The target is ribonucleoside-diphosphate reductase alpha chain/ribonucleoside-triphosphate reductase from Alkalibacterium.

Target sequence, possibly a single domain: MTGVGFKATKKTLRNLTDIRTNTTLLHSEYKPVPVEKRLENTKVVKMENGYAKIYVGDSKEGWVESLAEYLNLLTKVENEDIHTIKISYNSVRPEGERLKTFGGTASGPAPLQEMFAGIDNVLKNKVDPYLDPIETDDKGYGSVRPVHILDIGNLIGANVVVGGKRIF

Starting nanobody, numbered sequentially along the chain: QVQLQESGGGLVQAGGSLRLSCAGSGRTFSKFDMAWFRQAPGKEREFVSSIFSDDGSKVYRDSVKGRFTIARDNAANAVYLQMNSLKPEDTAVYYCAATLEGGTDSYWGQGTQVTVSS

The predicted pose of the binder on its target:
């Protein structure tokens, strides 16, 4: 099923780098580290064997960095050899931990896990059967359309902006 | 230092099976993410399968999913690749790779030849 047109409504779609859609996404089992060992900023380790690990930092900035690095792994030409991305949430404070300010408890890593899983589903054509599929070339690159960008944006807004900013 | 030695390659007819082994020495594998790669003549090395040290999760290249199984045996300091329903396009030199959790550098074996005849 090919050739279904899409409606380009924004300059950002015209400037979007093609994105790899065939990369495996894994979420490490959550085993929180002691508070003193938590990363504040996200760390990315790229390995010679073609897999990358994202260690999410325990901060609003860390969560945003993890998303940015995930997208960089899928879009920048220097990362074309990356076939597997594994995300560790072990630095993220667990659900229920009291926040430093009065009146709140932490969400834990679940909102971020849901965001990454949701984005992966969009890229793999697993969202809403009424969406036209992303067509992936023989090198694994697909061109996202406005509907895919909206879906990804909604996932970011629902999980990172609301959860991360309001919970820290 | 980690040294890796692959074995179990050979010539097999299409539809057949082989079990590759990767034996490690120098350091135990329990903290290493282990992977298999393959390289056919004139082609770039490609990922086949991995098994992660932190939770034992496994990844497979789509073309081998359901046919190949990776397994780790920490007591034997070894990783295995069970290859079933082999096809001529699986013909390659198979390499084992080990990367310490959190590290960037990988240790590689010398490779073992797998040849699948039609």
């Amino acid at each position: 099923m090919t050739g279904v047109g899409f409606k380009a409504t924004k300059k950002t779609l015209r400037n979007l780098t093609d994105i790899r859609t065939n990369t495996t996404l894994l979420h490490s089992e959550y085993k929180p580290v002691p508070v003193e060992k938590r990363l504040e900023n996200t760390k990315v380790v790229k390995m010679e064997n073609g897999y990358a690990k994202i260690y999410v930092g325990d901060s609003k900035e860390g969560w945003v960095e993890s998303l940015a690095e995930y997208l960089n792994l899928l879009t920048k030409v220097e990362n074309e050899d990356i076939h597997t991305i594994k995300i560790s949430y072990n630095s993220v404070r667990p659900e229920g931990e009291r926040l430093k300010t009065f009146g709140g408890t932490a969400s834990g890593p679940a909102p971020l896990q849901e965001m990454f899983a949701g984005i992966d589903n969009v890229l793999k054509n697993k969202v809403d059967p009424y969406l036209d599929p992303i067509e992936t070339d023989d090198k694994g690159y697909g061109s996202v359309r406005p509907v895919h960008i909206l879906d990804i944006g909604n996932l970011i807004g629902a999980n990172v902006v609301v959860g991360g900013k309001r919970i820290f | 230092q980690v040294q890796l030695q692959e074995s179990g390659g050979g010539l097999v007819q299409a539809g057949g099976s082989l079990r590759l082994s990767c034996a490690g020495s120098g350091r135990t594998f329990s903290k290493f993410d282990m992977a298999w790669f393959r390289q056919a003549p004139g082609k770039e090395r490609e990922f086949v399968s991995s098994i992660f040290s932190d939770d034992g999760s496994k990844v497979y290249r789509d073309s081998v999913k359901g046919r190949f199984t990776i397994a780790r045996d920490n007591a034997a300091n070894a990783v295995y690749l069970q290859m079933n329903s082999l096809k001529p396009e699986d013909t390659a030199v198979y390499y084992c790779a080990a990367t310490l959790e959190g590290g960037t550098d990988s240790y590689w074996g010398q490779g073992t030849q797998v040849t699948v005849s039609s």

All structures and outcomes here are computed, and no statement about binding has been tested by experiment.

## Trial 1: Positions 55 and 105

D55W/D105Y ranks worse than the starting design, which is kept. The binder's Asp55, in CDR2, forms a salt bridge with target Lys86 and hydrogen-bonds to the backbone of target Glu29. Its Asp105, in CDR3, sits near the like charge of target Glu48. The variant cannot be placed reliably, so its contacts are unknown. Losing the Lys86 pairing may outweigh any relief of repulsion.

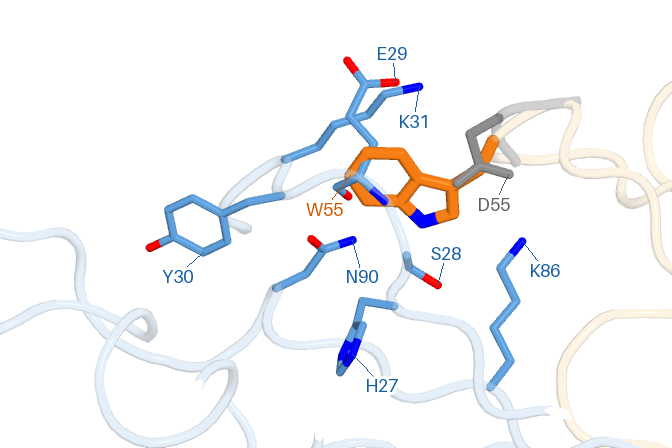
D55W overlaid on the earlier pose near target Glu29 and Lys86, with the old side chain gray, the new one orange and target residues blue. The close-ups each come from a single predicted structure, whose polar contacts are dashed; the text goes by what most predictions agree on, which may be fewer bonds.

## Trial 2: Positions 101, 102 and 105

E101D/G102N/D105K is expected to be a stronger binder and becomes the best design so far. In CDR3, the shorter Asp101 keeps the salt bridge to target Lys53 and adds a backbone hydrogen bond to it. Asn102 makes no lasting contact, where glycine grazed the target. Lys105 only brushes target Glu48, but the repulsion is gone, and the binder's Ser106 gains a backbone hydrogen bond to that glutamate. Better charge matching is a plausible cause, although no substitution is isolated.

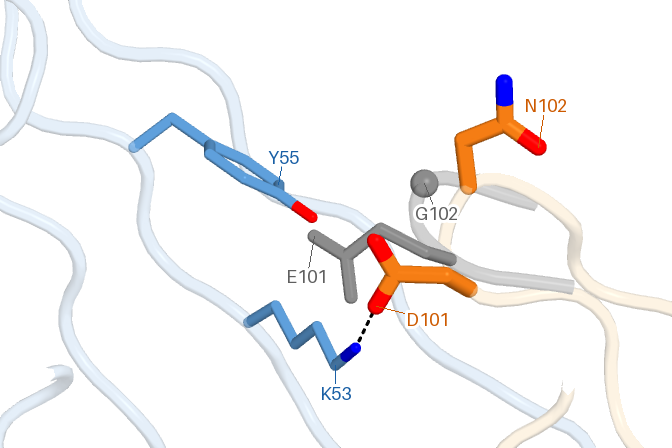
E101D/G102N with target Lys53 and Tyr55.

## Trial 3: Positions 57, 59 and 101

S57Y/V59I/D101H is a much poorer predicted binder and is discarded. In the binder's CDR2, Ser57 hydrogen-bonds to target Lys86, and Val59 rests against target Thr24 and Leu26. The variant has no dependable binding mode. Histidine cannot supply the negative charge that Asp101 offers target Lys53, and the larger CDR2 side chains may also crowd the target's strands.

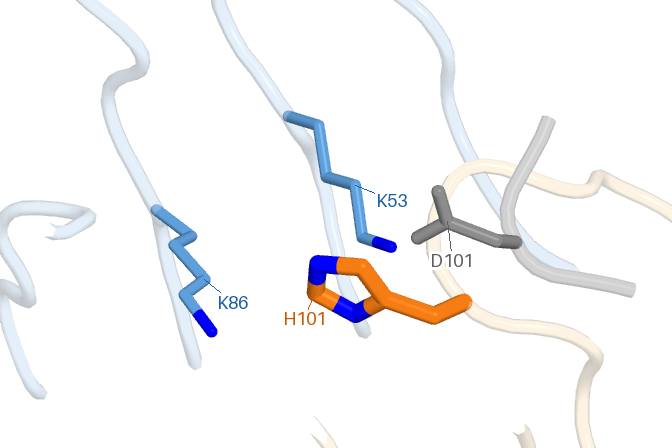
D101H with target Lys53 and Lys86.

## Trial 4: Positions 33 and 104

D33N/T104P ranks better, and both substitutions are carried forward. In CDR1, Asn33 gives up the aspartate's salt bridge to target Lys53 and only grazes target Tyr51. In CDR3, Pro104 preserves threonine's main-chain hydrogen bond with target Glu48 and may stiffen the loop.

Neighbouring contacts also shift. The binder's Asp54 now pairs with target Lys53, perhaps making up for Asp33, while its Phe52 leaves that lysine. Binder Asp101 trades its backbone bond to Lys53 for a hydrogen bond to target Tyr51, and binder Thr99 goes from hydrogen bonding with target Asn49 to lying against it.

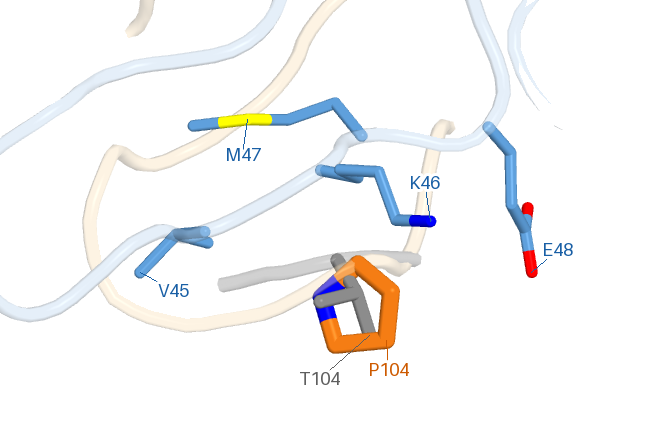
T104P beside target Val45, Lys46, Met47 and Glu48.

## Trial 5: Positions 54 and 106

D54H/S106N is expected to hurt considerably and is not kept. The binder's Asp54 bridges target Lys53 and Lys86 and hydrogen-bonds to target Ser28 and, through the backbone, Lys31. Binder Ser106 bonds to the target loop at Glu48 and Asn49. The variant's placement is uncertain, but a mostly neutral histidine probably suits the lysines poorly, and asparagine may be too long for serine's role.

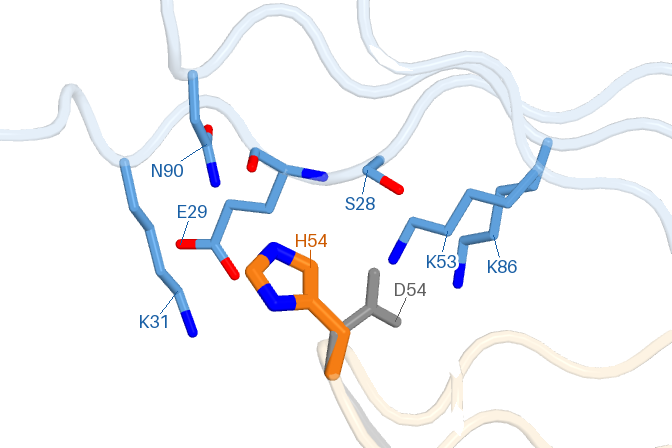
D54H overlaid on the earlier pose near target Ser28, Lys31, Lys53 and Lys86.

## Trial 6: Positions 55, 99 and 106

With D55F/T99I/S106D, the design ranks far worse than the best design so far, which stands. No credible complex emerges. Phenylalanine removes the binder's Asp55 salt bridge to target Lys86, and isoleucine enlarges Thr99, which lies against target Met47 and Asn49. Aspartate at binder position 106 may also bring back repulsion with target Glu48. Any of these could contribute.

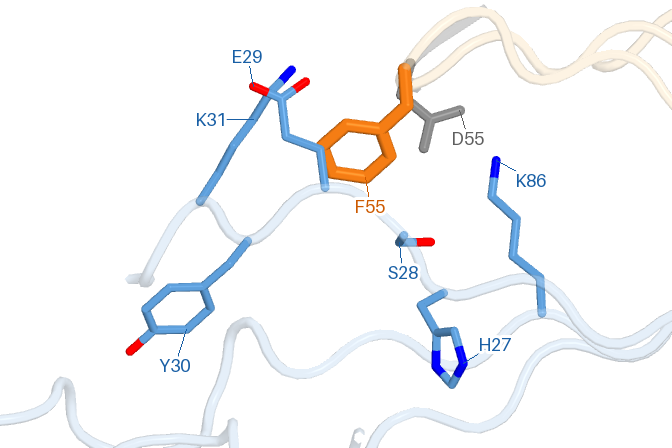
D55F overlaid on the earlier pose near target Glu29 and Lys86.

## Trial 7: Positions 101 and 103

D101Y/G103D is expected to be a much weaker binder and is set aside. The binder's Asp101 pairs with target Lys53 and hydrogen-bonds to target Tyr51 and, through the backbone, Tyr55. Its Gly103 lightly touches target Val45 and Met47. The variant has no trustworthy pose, possibly because it takes an acid away from a lysine and puts one beside nonpolar side chains.

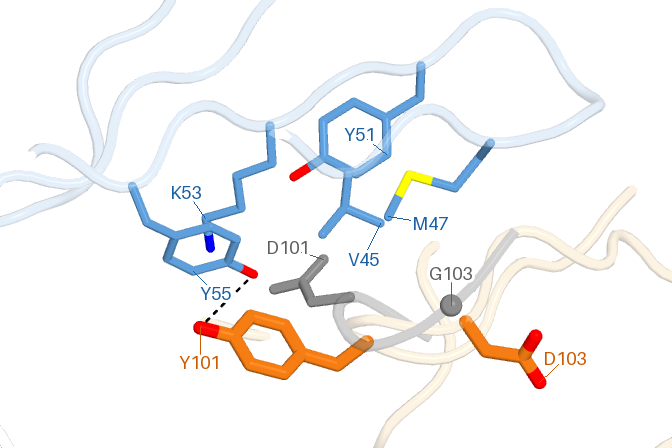
D101Y/G103D with target Val45, Met47, Tyr51, Lys53 and Tyr55.

## Trial 8: Positions 104 and 106

P104T/S106Y ranks far worse and is dropped. Both binder positions hydrogen-bond to the target loop around Glu48, and the variant cannot be positioned with confidence. Threonine made the main-chain bond at position 104 in earlier designs, so suspicion falls more on Tyr106, whose ring may not fit where serine approaches the backbone of target Asn49.

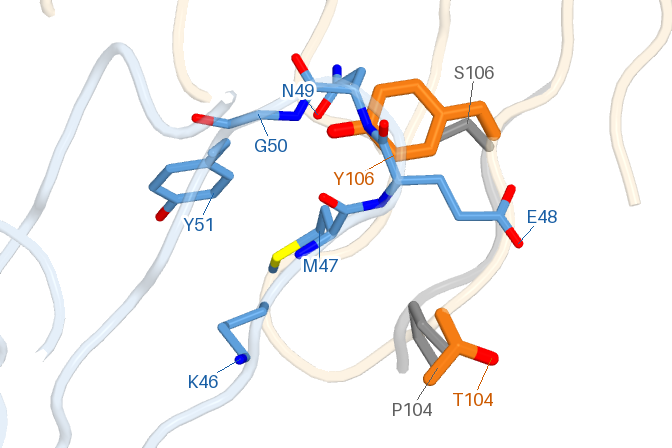
P104T/S106Y overlaid on the earlier pose near target Met47, Glu48 and Asn49.

## Trial 9: Positions 101, 103 and 105

D101L/G103V/K105R is a far poorer predicted binder, leaving the best design so far unchanged. Its binding mode is unresolved. The binder's Gly103 and Lys105 make only glancing contacts, and arginine retains the positive charge near target Glu48. Leucine at 101, however, can neither pair with target Lys53 nor hydrogen-bond through its side chain to target Tyr51, making it the likeliest cause.

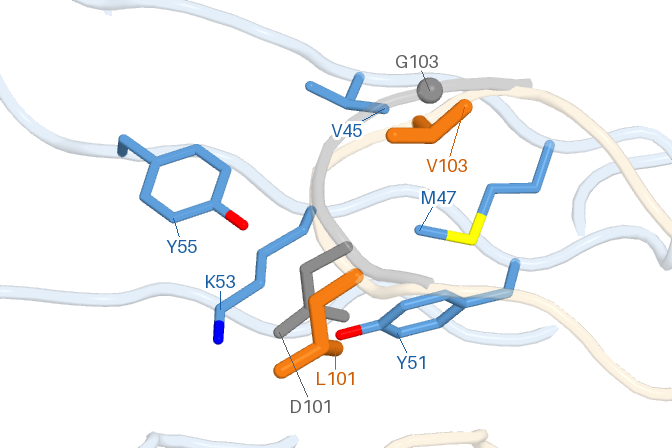
D101L/G103V with target Val45, Met47, Tyr51 and Lys53.

## Trial 10: Positions 32 and 103

F32Y/G103Y is expected to help and becomes the best design so far. The binder's residue 32, in CDR1, has no persistent target contact before or after, and Tyr103 only skims target Val45 and Met47, as glycine did. Next door, binder Asn102 gains a hydrogen bond to target Lys43 and takes over the backbone bond to target Tyr55 from Asp101. The substituted residues' own contacts do not explain the gain, which may reflect a small adjustment of CDR3.

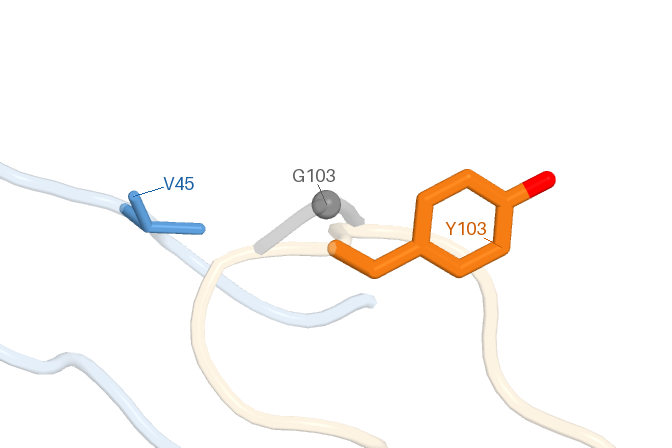
G103Y beside target Val45.

## Trial 11: Positions 52 and 54

F52Y/D54L ranks far worse and is not retained. The binder's Phe52 nestles among target Leu26, Tyr51, Thr84 and Lys86, where an added hydroxyl might lack room or a partner. Leucine removes the salt bridges from binder Asp54 to target Lys53 and Lys86, along with its hydrogen bond to target Ser28. No reliable pose is available to separate these effects.

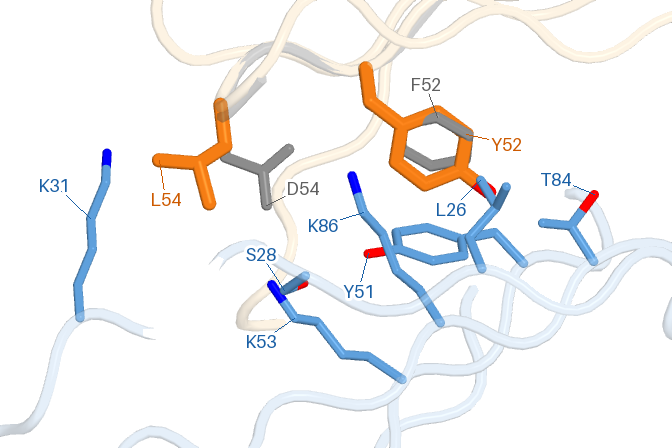
F52Y/D54L overlaid on the earlier pose near target Leu26, Tyr51, Lys53 and Lys86.

## Trial 12: Positions 54, 101 and 104

D54E/D101Y/P104Y is expected to hurt greatly, and the best design so far stays. The variant's placement is again doubtful. Glutamate keeps the charge at binder position 54 but may overreach target Ser28 and the nearby lysines. Tyr101 forfeits the salt bridge to target Lys53, while Tyr104 replaces a compact, rigid residue beside target Glu48.

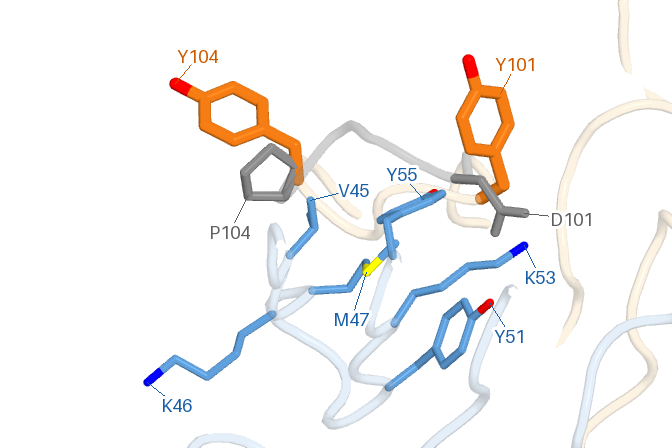
D101Y/P104Y overlaid on the earlier pose near target Met47, Tyr51 and Lys53.

## Trial 13: Positions 100 and 104

L100P/P104G is expected to be a much weaker binder and is discarded. Pro100 grazes target Met47 as leucine did, and Gly104 keeps the main-chain bond with target Glu48. The binder's Asn33 and Ser106 gain contact with target Tyr51 and Glu48, respectively. However, binder Asp101 loses its hydrogen bond to Tyr51 and its packing against target Lys53, and binder Asn102 loses its bond to target Lys43. Moving the proline plausibly changes the shape or flexibility of CDR3.

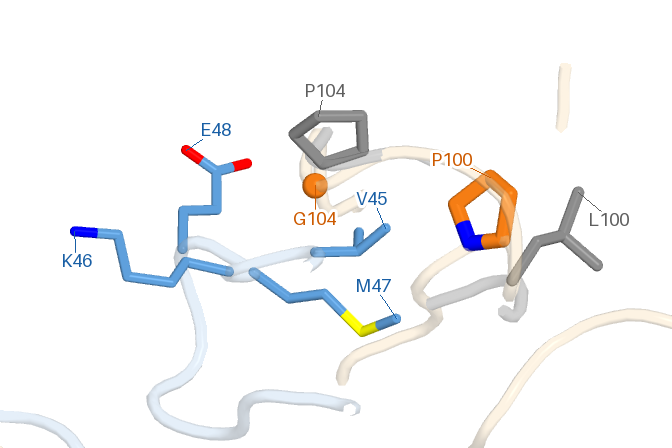
L100P/P104G beside target Val45, Lys46, Met47 and Glu48.

## Trial 14: Positions 52, 102 and 104

F52Y/N102S/P104M ranks far worse and is not adopted. It yields no convincing complex. The binder's Tyr52 again brings a hydroxyl to the site by target Leu26 and Tyr51, Ser102 may be too short to reach target Lys43, and Met104 gives up proline's restraint near target Glu48. Their separate effects remain unknown.

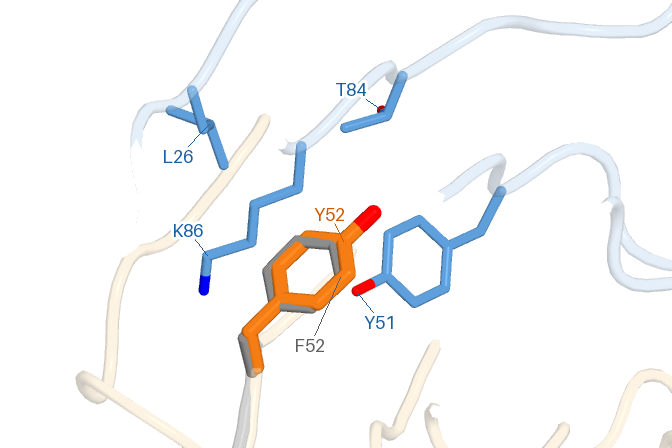
F52Y overlaid on the earlier pose near target Leu26, Tyr51, Thr84 and Lys86.

## Trial 15: Positions 33 and 106

N33V/S106Y is a much poorer predicted binder and is dropped. The binder's Asn33 has only marginal contact with target Tyr51, whereas its Ser106 hydrogen-bonds to the backbone of target Glu48 and Asn49. As in trial 8, a variant carrying Tyr106 has no reliable pose, which points toward that substitution without clearing Val33.

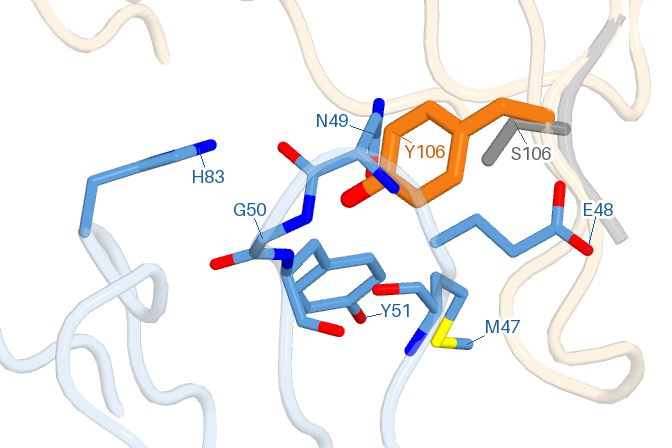
S106Y overlaid on the earlier pose near target Glu48, Asn49 and His83.

## The resulting design

The best design overall comes from trial 10 and carries F32Y/D33N/E101D/G102N/G103Y/T104P/D105K. It ranks far better than the start, and its interface is predicted with confidence.

Final sequence: QVQLQESGGGLVQAGGSLRLSCAGSGRTFSKYNMAWFRQAPGKEREFVSSIFSDDGSKVYRDSVKGRFTIARDNAANAVYLQMNSLKPEDTAVYYCAATLDNYPKSYWGQGTQVTVSS

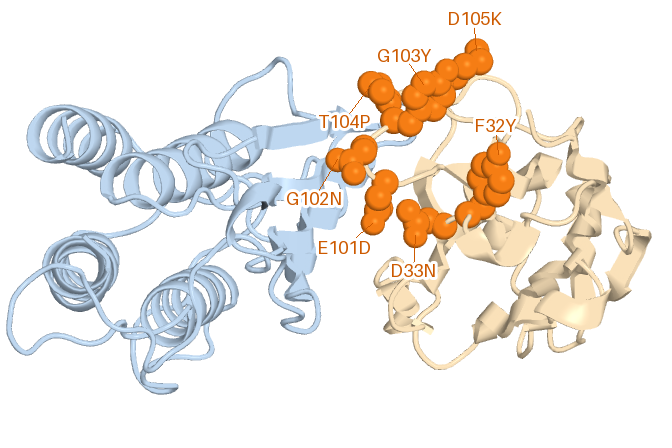
The whole final complex, with the target pale blue, the binder pale orange and side chains that differ from the start as orange spheres.

## What the predictions favor

The predictions favor acidic side chains facing target Lys53 and Lys86, supplied by the binder's Asp54, Asp55 and Asp101 and supported by a hydrogen bond from its Ser57. Nonpolar contacts surround them: binder Phe52 and Val59 cover target Leu26, and binder Thr99 meets target Met47. In the framework, Phe37 and Trp108 lie against target Asn49, and Phe47 against target His83.

In CDR3, the favored arrangement has Asn102 reaching target Lys43, a rigid Pro104 holding its main chain against target Glu48, and a small hydroxyl at Ser106 bonding to the same loop. The binder positions that accept larger residues, 32, 102, 103 and 105, all began with little or no favorable contact.

The predictions disfavor replacing the aspartates at binder positions 54, 55 and 101, enlarging Ser106, adding a hydroxyl to Phe52, moving the CDR3 proline and placing an acid near target Glu48. Every trial combines substitutions, so each of these preferences remains an inference.